# Minibinder design against a SnoaL-like domain-containing protein

The target is a SnoaL-like domain-containing protein from Betaproteobacteria.

Target sequence: MNPHQSAVAELVQFYQQLSPASLAQLGRHYAPDARFKDPFHEVQGVPAIEAIFRHMFARLQQPRFVVTECVVQGDQAFLLWDFEFRFASRGRSASAPAVQTIRGCSHLRLDSAGRVLLHRDYWDAAEELYAKLPVLGGFMRWLQRRSAA

Starting binder sequence: MSDDEENDEILAIYYFFARPYIVRLVRKVAREGSDEDRRELARRLERGQRADNEAARAIFADLAGAFEEEIRRLQ

Predicted starting complex, target first:
């Protein structure tokens, strides 16, 4: 058995049971100076990573990760997941907001103690935002081309 | 879903997920782009502020603010 396999299994359970209360335990799973990156964030340190998750719970209703695949190789893990949530209601509609789903992958690298040292999430921002607002999509294609260097 | 609710969801996606990244790219083009790139960026931001969709107008106004702030820093 890969020596990191138990640590990754615990991480999967932690992510799938994530709540505002369980965020207090983030330091059990992450190295103190861990780095996190996704399409819209790049931060370092447990407090900064915790802030991202707290912001998620403050802004989204019923956020949850469903891990669908897990691959562990050496000190690395790749998790495929569905992130399900609803946008917070402003009380203007009688019906509940629709469930949103973002599909993604987490690439994790663990230290020798089995804690996350590097965490990068990959998910498709173009599918989730730009298709819903085409004028923004056209702008973003131009902007990304001109900012590439 | 009402227009207000749809626009609220779009703005939530923008502010929660996208804004830091897009602002970073806007600022990068403002700092490092050619004069032509900066002029084209300004034109696109102005056009977006006149879009038919209210959420689009708000997003482009926010990005235009970031662009203008960055241009002032260069002076």
């Amino acid at each position: 058995m890969n020596p990191h396999q138990s640590a990754v299994a615990e991480l999967v359970q932690f992510y799938q049971q994530l709540s505002p209360a369980s965020l207090a335990q983030l330091g059990r799973h992450y190295a103190p100076d861990a780095r996190f990156k996704d399409p819209f964030h790049e931060v370092q340190g447990v407090p900064a990573i915790e802030a991202i998750f707290r912001h998620m719970f403050a802004r989204l209703q019923q956020p949850r990760f469903v891990v669908t695949e897990c691959v562990v190789q050496g000190d690395q893990a790749f998790l495929l997941w569905d992130f399900e949530f609803r946008f917070a209601s402003r009380g203007r509609s009688a019906s509940a907001p629709a469930v949103q789903t973002i599909r993604g992958c987490s690439h994790l690298r663990l230290d020798s103690a089995g804690r996350v040292l590097l965490h990068r999430d990959y998910w498709d921002a173009a599918e989730e935002l730009y298709a819903k607002l085409p004028v923004l999509g056209g702008f973003m294609r131009w902007l990304q081309r001109r900012s590439a260097a | 879903m009402s227009d207000d609710e749809e626009n609220d969801e779009i703005l939530a996606i923008y502010y929660f997920f996208a804004r830091p990244y897009i602002v970073r790219l806007v600022r990068k083009v403002a700092r490092e782009g050619s004069d032509e790139d900066r002029r084209e960026l300004a034109r696109r931001l102005e056009r977006g502020q006149r879009a038919d969709n209210e959420a689009a107008r708000a997003i482009f106004a926010d990005l235009a603010g970031a662009f203008e702030e960055e241009i002032r820093r260069l002076q």

However plausible, all structures and binding effects here are computed predictions, not measurements.

## The middle of binder helix 1

The first variant makes the replacements A18H and F60S in the starting binder, the initial reference. Binder Ala18 touches target Phe40, while Phe60, on helix 3, rests against target Val135, Leu136 and Phe139. The pair is predicted to destabilize the complex severely. No reliable binding arrangement emerges, possibly because both replacements bring polar groups to hydrophobic surfaces.

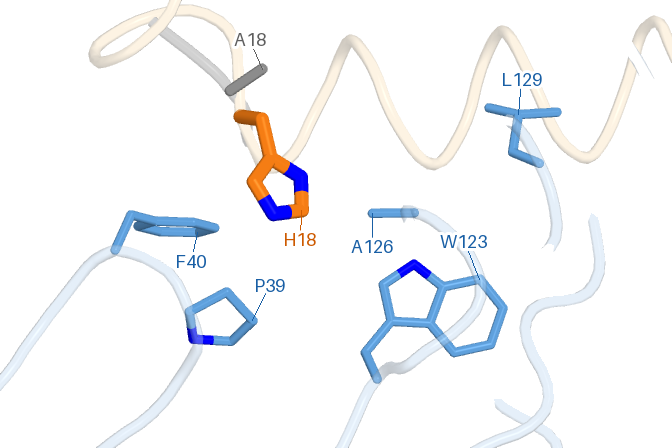
A18H, with the old side chain in gray, the new one in orange, and target residues including Phe40, Trp123 and Leu129 in blue. In every panel, a dashed line is a polar contact in that particular model; the description keeps to bonds found in a majority of the models.

F16E and F17Y alter neighboring rings: binder Phe16 contacts target His55, Met56, Arg59 and Leu60, and Phe17 contacts target Phe40, Ile102 and Trp123. The variant ranks about level with the reference, which is kept. Glu16 forms a hydrogen bond to target His55 and a salt bridge to Arg59, while Tyr17 meets target Phe40, Leu60 and Leu129. The polar interactions may offset the lost packing.

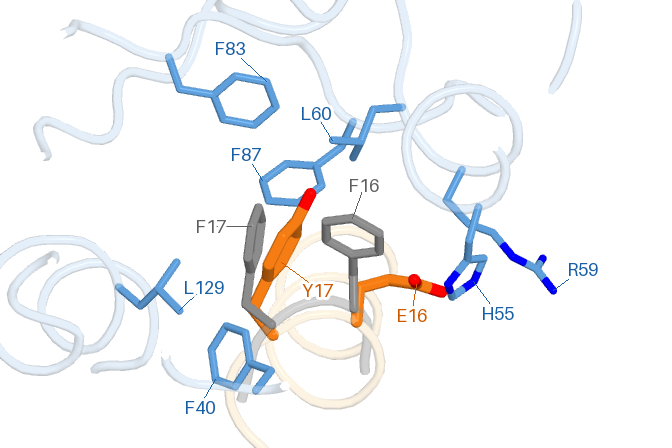
F16E and F17Y near target Phe40, His55, Arg59 and Leu60.

I13G removes a side chain lying against target Phe87 and Leu129, and A18W enlarges the alanine beside target Phe40. Together they are predicted to improve binding, and the variant becomes the reference. Trp18 reaches target Phe40, Ile102 and Leu129, while Gly13 only grazes target Phe87. The binder shifts, bringing its Tyr14 onto target Phe85 and Phe87 and its Leu11 onto target Leu133, although its Asp8 loses a salt bridge to target Arg90. The indole plausibly fills hydrophobic space while glycine allows the shift, but their contributions cannot be separated.

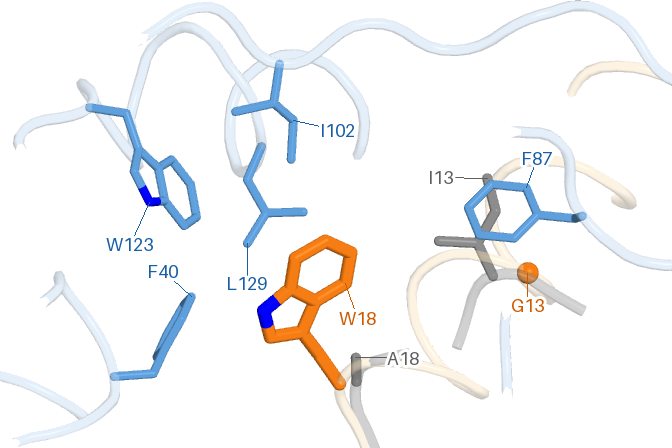
A18W and I13G, with the old binder overlaid on the new pose, near target Phe40, Phe87, Ile102 and Leu129.

L25M replaces a leucine that contacts target Leu143 and Ser147. It is superior by the score and is carried forward. Met25 keeps those partners and adds target Gln144, suggesting that a longer, unbranched chain follows this target helix more closely.

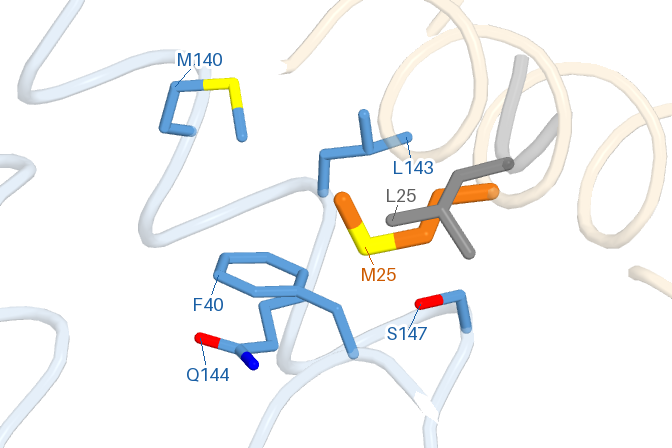
L25M beside target Leu143, Gln144 and Ser147.

In the G13Q and F16D variant, the outgoing glycine skims target Phe87, and the phenylalanine leans on target Arg59, with a backbone hydrogen bond to it. The variant ranks worse. Gln13 contacts target Phe87 and hydrogen-bonds to the backbone of target Ala88, but Asp16 retains only the backbone bond. Aspartate may be too short to replace the ring's packing, or glutamine may fit poorly.

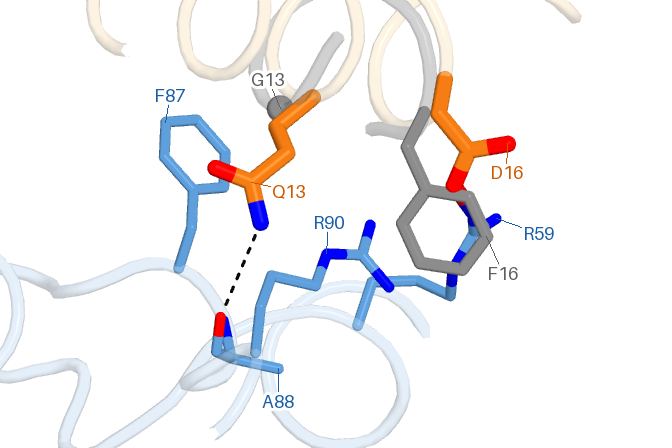
G13Q and F16D with target Arg59, Phe87 and Ala88.

Y14R comes with W18M. Binder Tyr14 sits among target Phe85, Phe87, Gln100, Leu129 and Leu133, hydrogen-bonding to the glutamine, and Trp18 touches target Phe40, Ile102 and Leu129. The pair is predicted to impair binding greatly. The binder cannot be placed with confidence, perhaps because both aromatic side chains are gone and a charge faces a largely nonpolar patch.

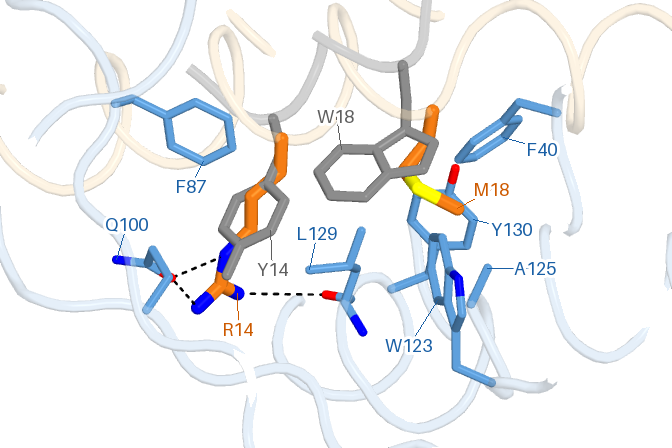
Y14R and W18M near target Phe40, Phe87, Gln100 and Leu129.

## Binder helices 2 and 3 and the contacts along helix 1

E40L changes a glutamate lying on target Trp142, and F60H changes the ring against target Leu136 and Phe139. The result is far inferior by the score. Leu40 still meets the tryptophan, but His60 loses target Phe139, and binder Arg44 leaves target Trp142 while gaining a hydrogen bond to the target's Val135 backbone. The smaller, more polar imidazole probably suits this oily surface poorly, though E40L may contribute.

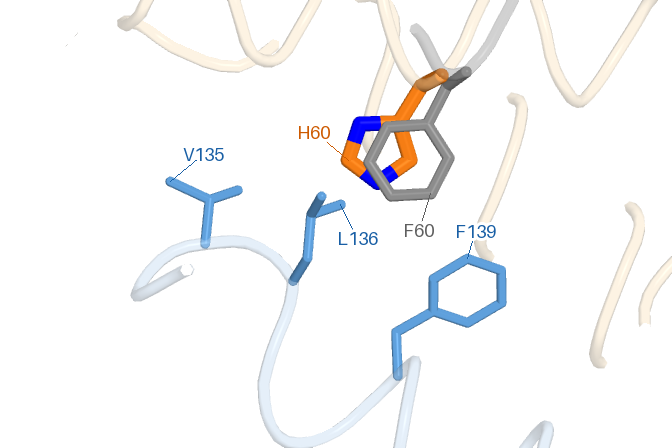
F60H facing target Val135, Leu136 and Phe139.

E9T and E40W replace binder Glu9, which hydrogen-bonds to the backbone of target Gly91, and Glu40, next to target Trp142. This variant ranks much worse. Thr9 trades the hydrogen bond for contact with target Pro97. Trp40 touches target Phe139 and Trp142, while binder Arg44 loses the latter. The missing loop bond or competition with the arginine could outweigh the added packing.

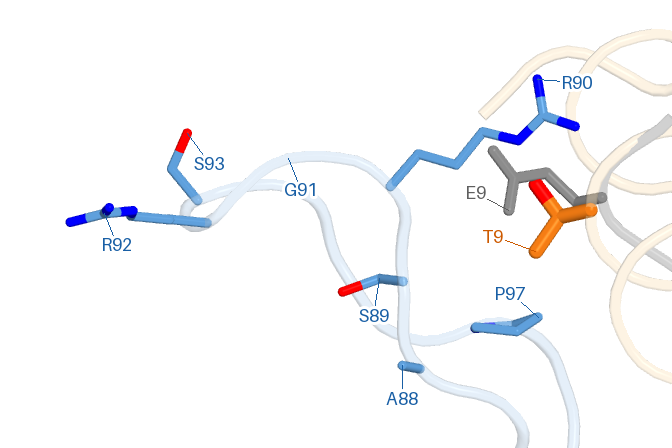
E9T by the target loop containing Arg90, Gly91 and Pro97.

G13Q, at the glycine brushing target Phe87, is now paired with Y14A, at the tyrosine spanning the target patch around Phe85, Gln100 and Leu129. The combination is predicted to destabilize the complex strongly. Both new residues touch only target Phe87. Alanine cannot match the tyrosine's reach or hydrogen bond, and glutamine apparently does not compensate.

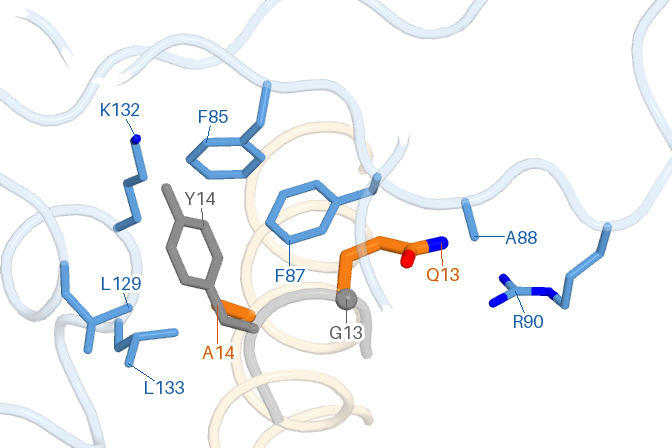
Y14A and G13Q near target Phe85, Phe87, Leu129 and Leu133.

P20I replaces a proline in marginal contact with target His55, and I22Y an isoleucine resting on target Met140. The variant ranks far below the reference. Ile20 remains peripheral, while Tyr22 adds target Phe40 and a hydrogen bond to target Tyr130. However, binder Tyr14 loses target Leu133, Trp18 loses target Ile102, and Arg24 loses its hydrogen bond to the target's Phe40 backbone. Removing proline may reshape helix 1 and disturb these neighbors.

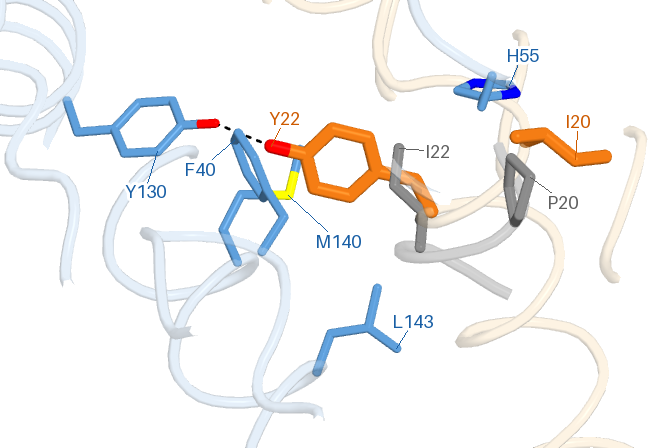
I22Y and P20I with target Phe40, His55, Tyr130 and Met140.

A51G and F60M affect a loop alanine that just reaches target Val135 and the phenylalanine against target Leu136 and Phe139. They are predicted to impair binding. Gly51 has no lasting contact, whereas Met60 keeps the ring's partners, so the contacts explain little. A flat ring may fit more snugly, or glycine may loosen the loop.

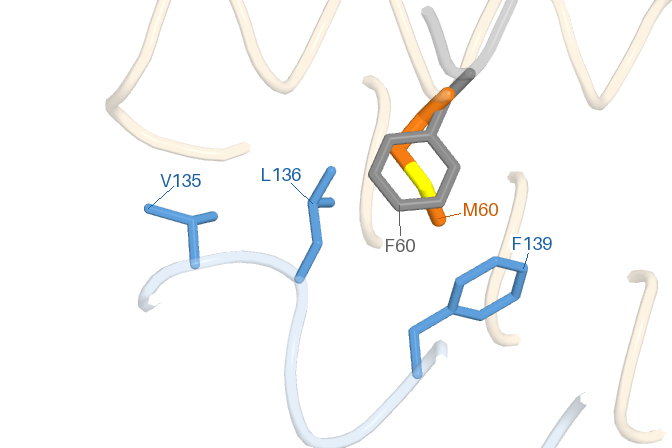
F60M next to target Val135, Leu136 and Phe139.

I22W alone replaces the isoleucine on target Met140. Predicted binding is essentially unchanged, and the reference keeps Ile22. Trp22 adds target Phe40 and Tyr130, but binder Phe16 loses its hold on target Arg59, so gains and losses may cancel. This tolerance of bulk casts some suspicion on P20I in the earlier pair.

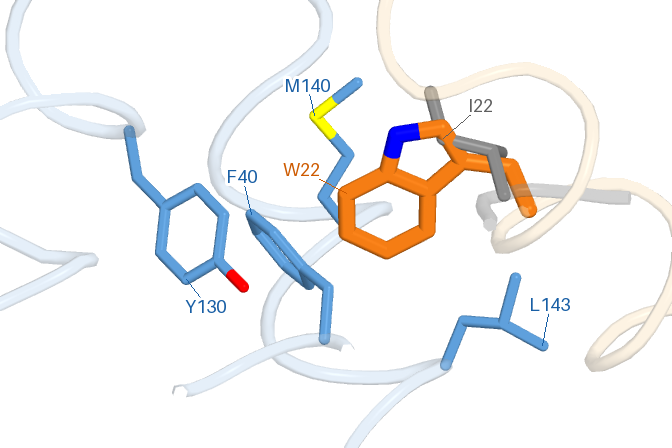
I22W among target Phe40, Tyr130, Met140 and Leu143.

K28V and R44I exchange long, charged side chains for branched, nonpolar ones. Binder Lys28 touches target Ser147 and hydrogen-bonds to its backbone, while Arg44 lies along target Phe139 and Trp142. By the score, the variant is greatly inferior. The new residues keep those partners, but the hydrogen bond disappears and binder Leu45 loses target Phe139. Reach and polar tips may matter here, and β-branched residues generally favor helices less.

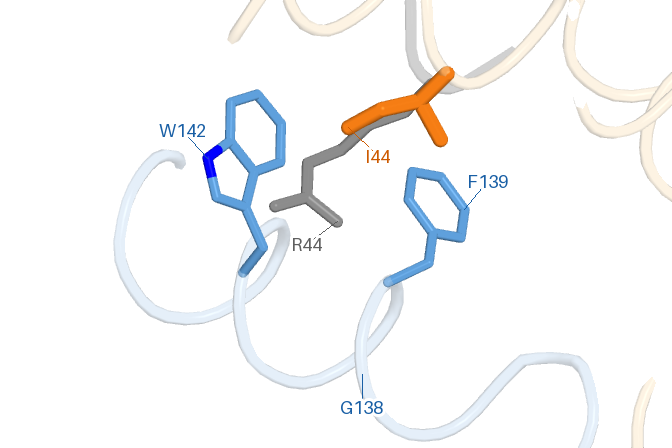
R44I beside target Gly138, Phe139 and Trp142.

## Binder helix 1 opposite target His41 and Gln100

N7R replaces an asparagine touching target Pro134. Its companion, Y21E, replaces a tyrosine that contacts target Phe40, His41 and His55 and hydrogen-bonds to His41. The pair is predicted to stabilize the complex and enters the reference. Arg7 stays on the proline, and Glu21 keeps target Phe40 and His41, including the hydrogen bond. Binder Glu6 gains a hydrogen bond to the backbone of target Ala98, while Glu9 and Ile10 meet target Pro97 and Gln100, respectively. Closer seating of the helix's beginning may explain the gain, which neither replacement can claim alone.

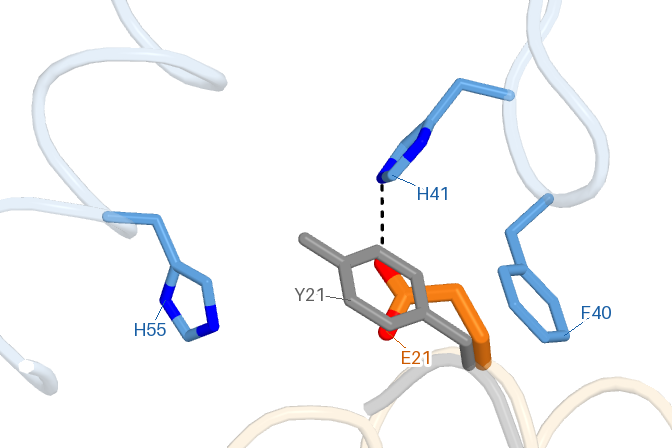
Y21E with target Phe40, His41 and His55.

Y14I and N53S change the tyrosine that hydrogen-bonds to target Gln100 amid hydrophobic neighbors, and a loop asparagine with no persistent target contact. The variant ranks worse. Ser53 is likewise unengaged, while Ile14 keeps target Phe87, Leu129 and Leu133 but loses Phe85 and Gln100. Binder Glu6, Arg7 and Glu9 also lose contacts, suggesting that the tyrosine helps position the helix.

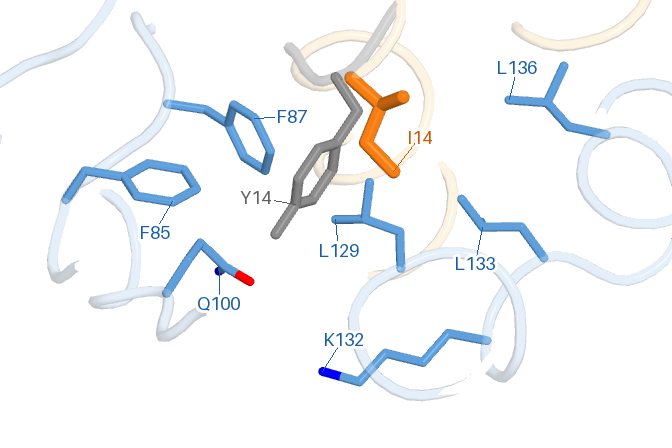
Y14I near target Phe85, Phe87, Gln100 and Leu133.

D4E, at an aspartate without a steady target partner, accompanies Y14I at the same tyrosine by target Phe85 and Gln100. This pairing is predicted to impair binding sharply. Glu4 finds no partner either, and Ile14 holds only target Phe87 and Leu133. Losing target Leu129 as well may matter, but the contacts do not clearly explain the size of the drop.

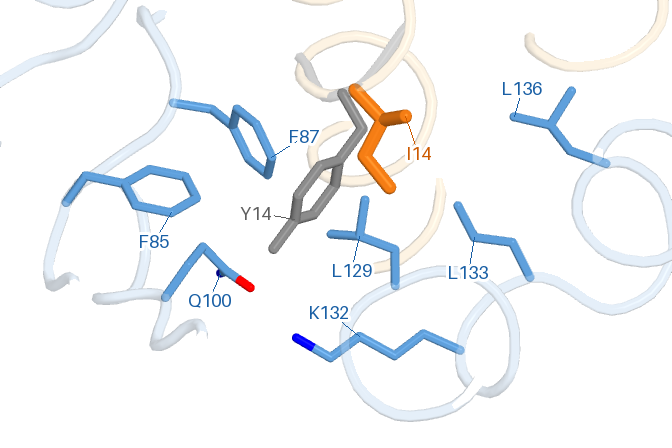
Y14I with target Phe87, Leu129 and Leu133.

Y14I is also combined with E21Q, replacing the tyrosine hydrogen-bonded to target Gln100 and the glutamate on target Phe40 and His41. The variant is inferior by the score. Gln21 preserves the glutamate's contacts, whereas Ile14 again misses target Phe85 and Gln100, and binder Glu6, Arg7 and Glu9 again lose contacts. The recurring pattern points to Y14I, although it is never tested alone.

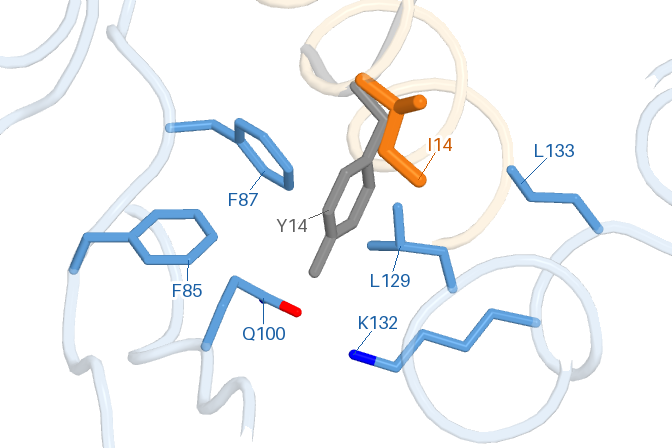
Y14I facing target Phe85, Gln100 and Leu129.

## The whole interface

The best design carries N7R, I13G, A18W, Y21E and L25M. It ranks far better than the start, and its interface is predicted with confidence.

Final binder sequence: MSDDEERDEILAGYYFFWRPEIVRMVRKVAREGSDEDRRELARRLERGQRADNEAARAIFADLAGAFEEEIRRLQ

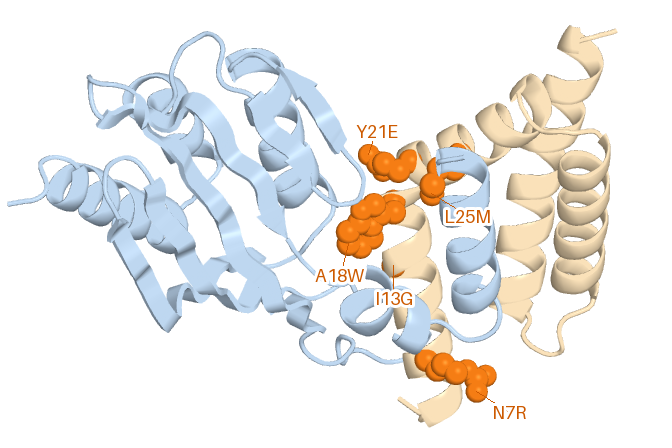
The final complex, with the target in pale blue, the binder in pale orange and side chains that differ from the start as orange spheres.

The predictions favor an aromatic center on binder helix 1: Tyr14 against target Phe85, Phe87 and Gln100, Trp18 against target Phe40, Ile102, Trp123 and Leu129, and Phe17 against target His55, Met56, Arg59 and Leu60. Around it, they favor glycine at binder position 13 alongside Trp18, a hydrogen-bonding partner for target His41 at 21, and flexible, nonpolar methionine at 25. Along the target stretch from Val135 to Ser147, they favor keeping the binder's Phe60 ring and its long, charged Lys28, Glu40 and Arg44.

The changes to avoid, all inferred from paired replacements, are removing the ring at binder position 14, putting polar or nonaromatic residues at 60, making 28, 40 or 44 hydrophobic, and possibly replacing Pro20. Extra bulk, as at 22, brings no predicted benefit when contacts elsewhere are lost.